Nanobody variants against a Zn-ribbon motif protein

Target, a Zn-ribbon motif protein (possibly a single domain of it): MKWKEMAKPNKKGPIKTIMIFCAKCRAPLYKYRKGGKGALVKCFVERIVEDHTNKQCECPNCQSTFARETLIRGTPAYKMIGGKVMAK

Starting nanobody (VHH): QWQLVESGGGLVQAGGSLRLSCTASGFVDRVHYSGWYRQTAGNEREWVAFIFSSGNTGYADSVKGRFTISRDNAKNTVYLQMNSLKPEDTAVYYCATAARPRGIVRKYWGQGTPVTVSS

Folding the sequences together gives this model.
């Protein structure tokens, strides 16, 4: 297996669609296909179903920075800043 | 319609250089990232380089120090400068862009441009 394939989201199990909200003002940020049971630490860009933001990584309502751009094993993602987002 | 067109591939001697271009034609909106992938026959497509809309970049270990991704927003073009090419770099190179023209993130692919590095 190529190392790029190992860098894809490695969680197995039911994919469920969740909504991610700004923790400060509750504005919707992303509709996201989460592939695992753990806490939301990151959003892989390719799993974002709906993007409600205007500027990437900023809340469209209050402009709070909620994430940072990152590569996780070669896969583009937004790493969530602790306490800035809520998932449901 | 929104399309990605790669160019710049071809045959080159080991140690040589190529610059690949990926131009978006038509409407371009709300780009998350652009990137380059490559594929050899019988194998899965592998990541080479990414550039986020912020300008933040990343590279596969096999190309670090040899390849450089860059973007010219005025031309809607992403480049891959490939230096110190090796026969192992022989592949079809694909440009990809993740964008959200209607709020839904989609990944768009170019047609591919072949690169052959002779020993």
């Amino acid at each position: 297996m190529k190392w790029k394939e190992m860098a894809k989201p490695n969680k197995k199990g039911p994919i469920k669609t969740i909504m991610i909200f700004c923790a400060k003002c509750r504005a919707p940020l992303y509709k996201y296909r989460k592939g695992g049971k753990g806490a939301l630490v990151k959003c892989f860009v390719e799993r974002i179903v709906e993007d409600h933001t205007n500027k990437q990584c900023e809340c469209p309502n209050c402009q709070s920075t909620f994430a940072r751009e990152t590569l996780i094993r070669g896969t583009p993602a937004y790493k969530m800043i602790g306490g800035k987002v809520m998932a449901k | 319609q929104w399309q990605l067109v790669e160019s710049g591939g071809g045959l080159v001697q080991a140690g040589g250089s190529l610059r690949l271009s990926c131009t978006a034609s038509g409407f371009v909106d709300r780009v998350h990232y652009s990137g380059w992938y490559r594929q050899t026959a019988g194998n899965e497509r592998e990541w080479v380089a990414f550039i986020f809309s912020s300008g933040n970049t990343g590279y596969a270990d096999s190309v670090k120090g040899r390849f450089t991704i860059s973007r010219d927003n005025a031309k809607n073009t992403v480049y891959l400068q490939m230096n110190s090419l090796k026969p192992e770099d022989t592949a079809v190179y694909y440009c990809a862009t993740a964008a959200r023209p209607r709020g839904i993130v989609r990944k768009y692919w170019g047609q591919g441009t072949p690169v052959t590095v002779s020993s």

The site on the target comprised helical Val45 and Glu46, a stretch of strand and loop from Ile48 to Gln56, and the strand segments Glu69 to Leu71 and Pro76 to Tyr78, with Gly74 in the loop between them. Residues are numbered sequentially along each chain, not by an antibody scheme. All structures and outcomes here were computed with a structure prediction model, and real binding may differ.

Trial 1 put lysine in place of His32 in the nanobody's CDR1, and predicted binding was about the same. The model could not place the nanobody on the target with confidence with either residue, so there were no reliable contacts to compare. The mutation was not kept.

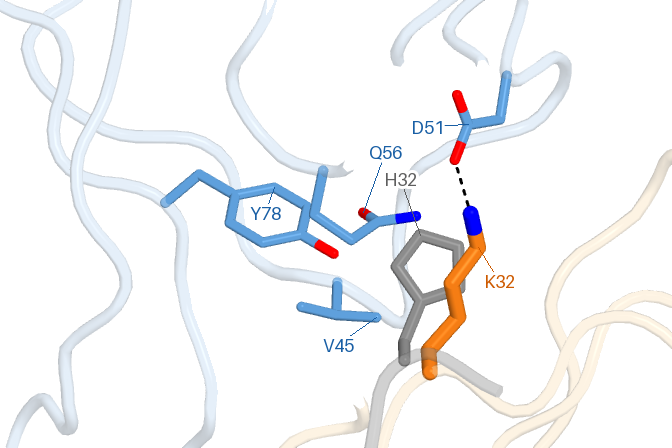
Lysine (orange) in place of His32 (gray), with target residues Val45, Asp51, Gln56 and Tyr78 in blue. The close-ups each come from a single predicted structure, whose polar contacts are dashed; the description keeps to bonds found in a majority of the models.

Trial 2 combined tyrosine in place of Phe50 with leucine in place of Ser53, both in CDR2, and the pair was predicted to be harmless but of no help. The added hydroxyl and the larger, nonpolar side chain left the binding orientation unresolved. The starting sequence remained the best design so far.

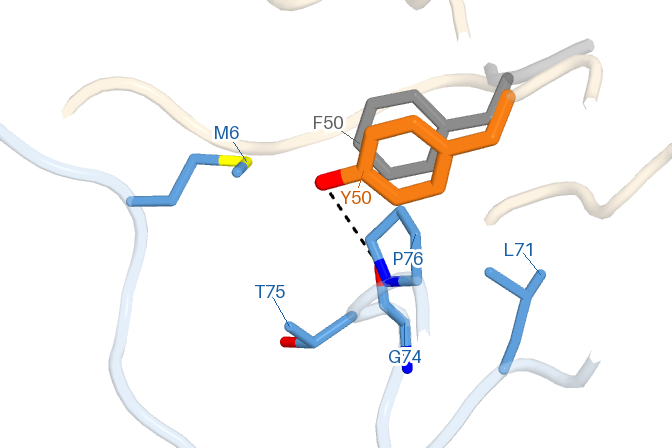
Tyrosine in place of Phe50, shown with target residues Met6, Leu71, Gly74, Thr75 and Pro76.

In trial 3, valine in place of Ala98 in CDR3 made predicted binding stronger. The nanobody now took up a well-defined position, in which Val98 only grazed the target's Val45 and Glu46. So light a contact does not fully explain the gain, though the branched side chain may have filled space beside the helix or steadied the base of CDR3. Val98 was carried forward.

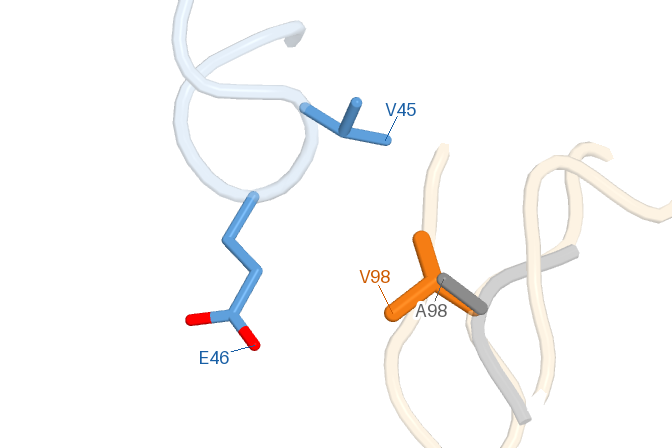
Valine in place of Ala98, with the target's Val45 and Glu46.

Trial 4 put tyrosine in place of His32, and this variant was predicted to bind more weakly than the best design so far. Histidine had rested against the target's Val45, Asp51 and Tyr78 and made hydrogen bonds to Asp51, Gln56 and Tyr78. Tyrosine preserved the packing but bonded only to Asp51, suggesting that the compact histidine ring, with its two nitrogens, better matched this partly polar patch. Elsewhere, the nanobody's Trp47 lost contact with target Leu71, while its Arg30 formed a salt bridge with target Asp51 and took over hydrogen bonds to Thr53 and the Asn54 backbone from Arg100 in CDR3. His32 stayed.

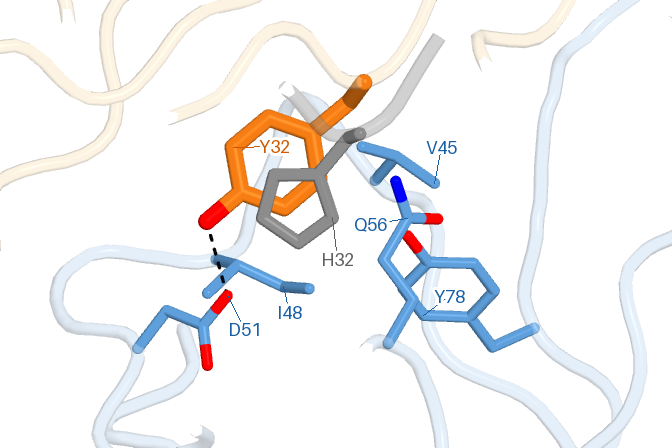
Tyrosine in place of His32, with target residues Val45, Ile48, Asp51, Gln56 and Tyr78.

Phenylalanine in place of His32, in trial 5, was predicted to be highly damaging. The model no longer settled on a reliable arrangement of the complex. Phenylalanine's side chain can make none of histidine's hydrogen bonds, including the one to target Asp51 that tyrosine had retained, so a ring without polar atoms was probably inadequate here. The mutation was dropped.

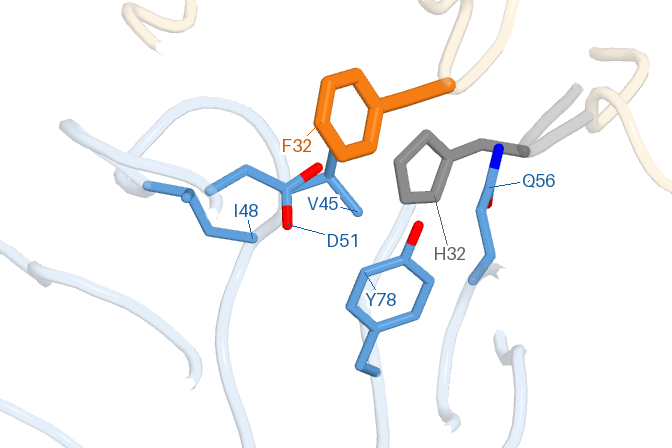
Phenylalanine in place of His32, with target residues Val45, Ile48, Asp51, Gln56 and Tyr78.

Trial 6 introduced tyrosine in place of Gly58 in CDR2, and the design was predicted to bind more tightly. Glycine had made only glancing contact with the target's Leu71, whereas tyrosine lay against both Thr70 and Leu71. The broad ring probably helped by covering strand surface that glycine had left open. Nearby, the nanobody's Phe52 gained contact with target Tyr78, and its Phe50 lost contact with target Gly74. Tyr58 joined Val98 in the best design so far.

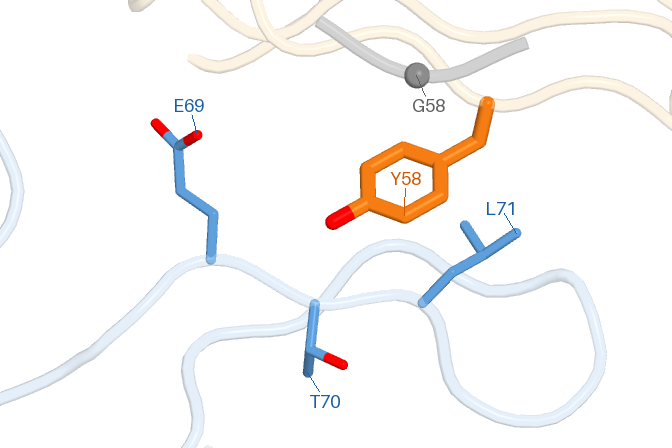
Tyrosine in place of Gly58, with the target's Glu69, Thr70 and Leu71.

With leucine in place of Arg100 in CDR3, the design in trial 7 was less likely to bind, by the model. Arginine had formed a salt bridge with target Asp51 and hydrogen bonds to Thr53 and the Asn54 backbone, while leucine merely rested against Asp51. The main-chain hydrogen bonds from the nanobody's Gly103 and Val105 to the target's Asp51 and Val49 also disappeared, so arginine may have helped hold CDR3 along that strand. A new salt bridge from the nanobody's Arg30 to Asp51 apparently did not compensate, and Arg100 was retained.

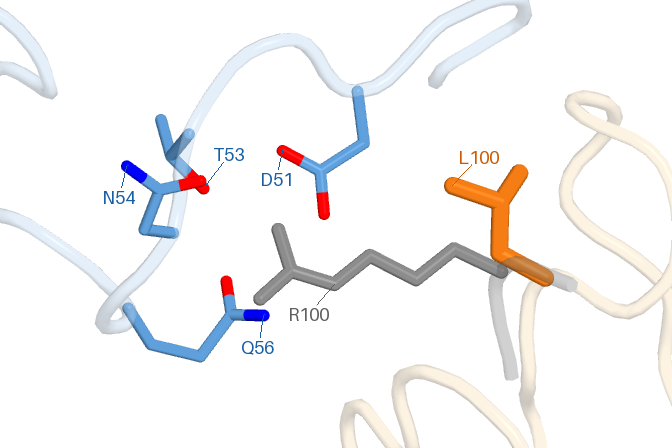
Leucine in place of Arg100, with target residues Asp51, Thr53, Asn54 and Gln56.

Trial 8 put leucine in place of Tyr58, and predicted binding was much weaker. Leucine still met the target's Leu71 but no longer reached Thr70. A shorter, branched side chain seemed a poor substitute for the flat ring, although the lost contact hardly accounts for the size of the drop. Tyr58 stayed.

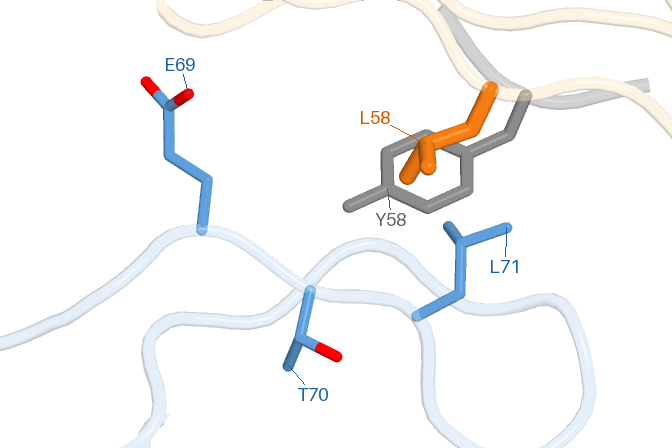
Leucine in place of Tyr58, with the target's Glu69, Thr70 and Leu71.

Trial 9 paired threonine in place of Asn56 in CDR2 with lysine in place of Pro101 in CDR3, and the result was predicted to bind far more tightly. Threonine made a hydrogen bond to target Glu69, just as asparagine had, and neither residue at position 101 had a lasting contact with the target. The differences lay elsewhere. The nanobody's Arg30 gained a salt bridge with target Asp51 and a hydrogen bond to Thr53, while its Arg100 gave up bonds to the Thr53 side chain and the Asn54 backbone. Its Ser53 also replaced His32 as the partner of target Gln56.

Removing a proline or adding a branched threonine could have altered loop shape, but neither mutation was tried alone, so the credit cannot be divided. Both were carried forward.

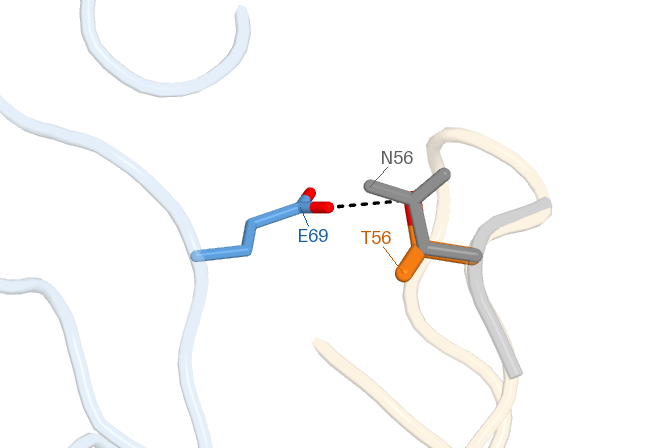
Threonine in place of Asn56, with the target's Glu69.

In trial 10, histidine in place of Arg30 in CDR1 was predicted to be tolerated, with no clear gain. Arginine's salt bridge to target Asp51 and hydrogen bond to Thr53 gave way to packing and a hydrogen bond with Gln56. The nanobody's His32 also regained its bond to Gln56 and its Phe52 reached target Thr70, while its Arg100 lost a bond to the Asp51 backbone. These exchanges may have roughly cancelled. The best design so far kept Arg30.

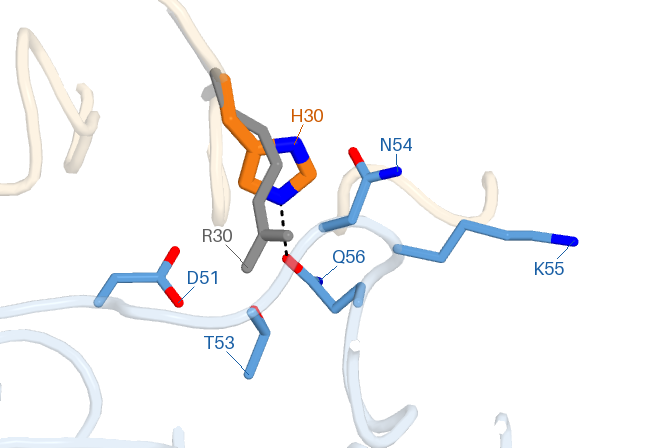
Histidine in place of Arg30, with target residues Asp51, Thr53, Asn54, Lys55 and Gln56.

Trial 11 put glycine in place of Phe52 in CDR2, which was predicted to be harmful. The phenyl ring had sat against the target's Glu69, Pro76 and Tyr78, and glycine only brushed Glu69. The nanobody's Ser53 picked up hydrogen bonds to Glu69, but its Thr56 and Tyr33 lost theirs to target Glu69 and Glu46, respectively. Removing the ring probably left a gap and loosened the loop. Phe52 was retained.

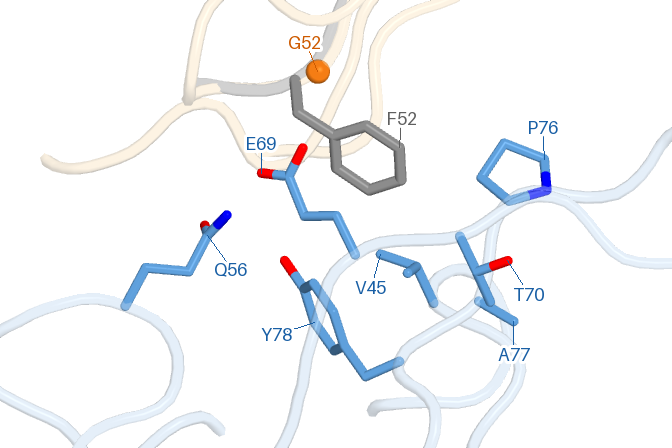
Glycine in place of Phe52, with target residues including Glu69, Pro76 and Tyr78.

Glutamine in place of Ser53 in CDR2, in trial 12, left predicted binding essentially unchanged. Serine's hydrogen bond to target Gln56 was replaced by packing against the same residue, and the nanobody's Arg30 and Phe52 gained contacts with target Lys55 and Thr70, respectively. There appeared to be room for a longer polar side chain but no benefit from it, and the mutation was not adopted.

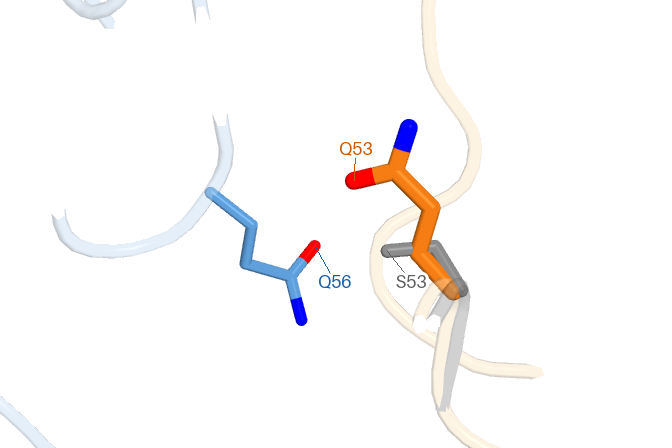
Glutamine in place of Ser53, with the target's Gln56.

Trial 13 put arginine in place of Val98, and predicted binding was weaker. In the best design so far, valine was by now packed against the target's Val45 and Glu46. Arginine kept those contacts and added a hydrogen bond to the Glu46 backbone, but Glu46 lost its hydrogen bond with the nanobody's Tyr33 and its salt bridge with the nanobody's Lys107. Although a positive charge might seem to suit a nearby glutamate, the long side chain probably displaced that residue's existing partners. Val98 stayed.

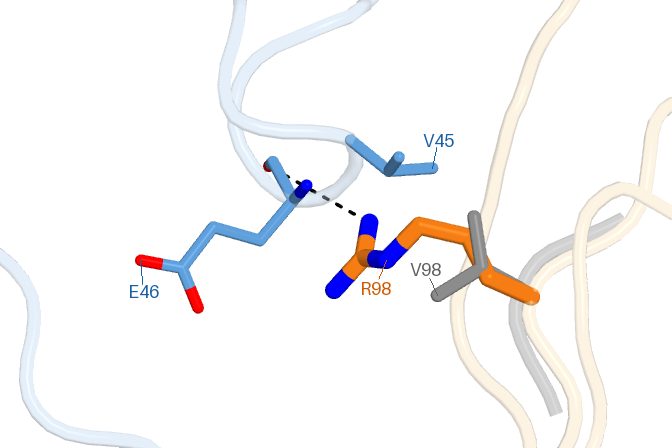
Arginine in place of Val98, with the target's Val45 and Glu46.

Trial 14 combined alanine in place of Tyr58 with alanine in place of Val98, and by the model this design was far less likely to bind. Ala58 kept contact with target Leu71 but not Thr70, while Ala98 scarcely reached target Val45 and lost Glu46. The nanobody's Tyr33, Phe52 and Val105 also lost their respective interactions with target Glu46, Tyr78 and Val49. Shrinking both side chains may have loosened the wider interface, and neither mutation was kept.

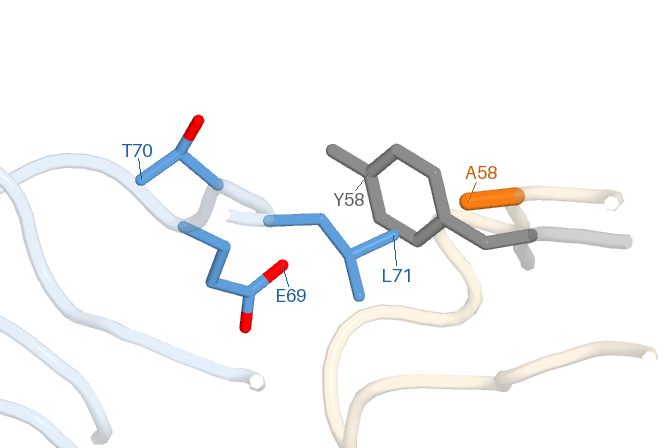
Alanine in place of Tyr58, one of the paired mutations, with the target's Glu69, Thr70 and Leu71.

In trial 15, tyrosine in place of Phe50, this time alone, was predicted to be harmless but no improvement. The ring still lay against the target's Leu71 and Pro76, and tyrosine added contact with Gly74 and a hydrogen bond to its backbone. That bond may only have repaid the cost of taking a hydroxyl out of water. Phe50 was retained.

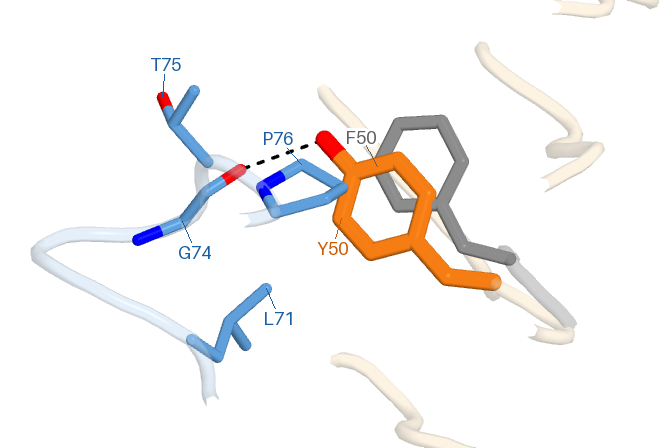
Tyrosine in place of Phe50, with target residues Leu71, Gly74, Thr75 and Pro76.

Trial 16 put alanine in place of Tyr58 on its own, and the variant was predicted to bind more weakly. Contact with target Leu71 survived and contact with Thr70 was lost, again suggesting that tyrosine's value lay in spanning both. The drop was smaller than in trial 14, implying that the loss of Val98 had added to the damage there. The contacts do not explain why leucine had cost more than alanine, though it was tried in an earlier design. The mutation was dropped.

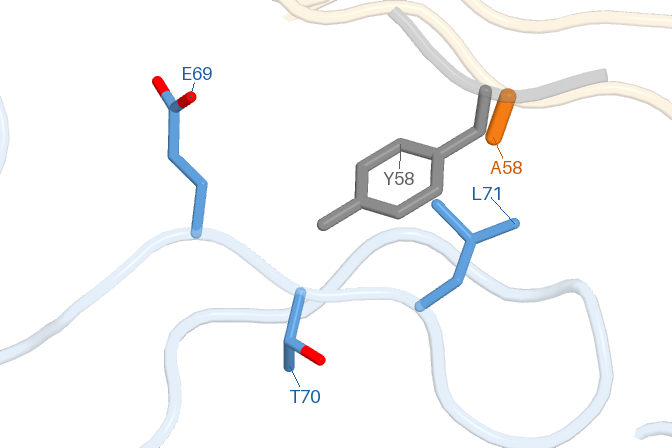
Alanine in place of Tyr58, with the target's Glu69, Thr70 and Leu71.

The best design overall came from trial 9, with threonine in place of Asn56, tyrosine in place of Gly58, valine in place of Ala98 and lysine in place of Pro101. Its interface was modelled with confidence, and its predicted binding was far stronger than that of the starting nanobody.

Final nanobody: QWQLVESGGGLVQAGGSLRLSCTASGFVDRVHYSGWYRQTAGNEREWVAFIFSSGTTYYADSVKGRFTISRDNAKNTVYLQMNSLKPEDTAVYYCATVARKRGIVRKYWGQGTPVTVSS

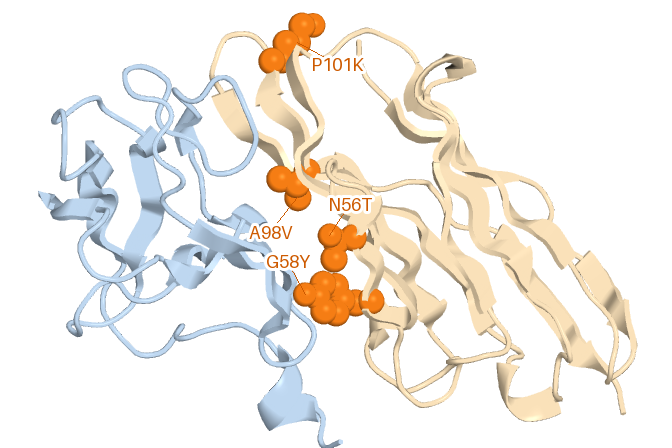
The whole final complex, with the target in pale blue, the nanobody in pale orange and the side chains that differ from the start as orange spheres.

Against this target, the predictions favored aromatic cover over the surface from Glu69 to Tyr78. The nanobody's Tyr58 and Phe52 supplied it, alongside framework Trp47 and either phenylalanine or tyrosine at position 50, while its Ser54 and Thr56 made hydrogen bonds to target Glu69. Around target Asp51 they favored polar partners: histidine at nanobody position 32 and arginine at 100, with the CDR3 backbone paired along the target strand. Beside the target's helix they favored a compact, nonpolar valine at position 98, leaving the nanobody's Tyr33 and Lys107 free to engage Glu46.

Nanobody Thr56 and Lys101 were favored as a pair, and positions 30 and 53 accepted the polar alternatives tried. The mutations to avoid, by the model, were tyrosine or especially phenylalanine at 32, removal of the ring at 52 or 58, alanine or arginine at 98, and leucine at 100.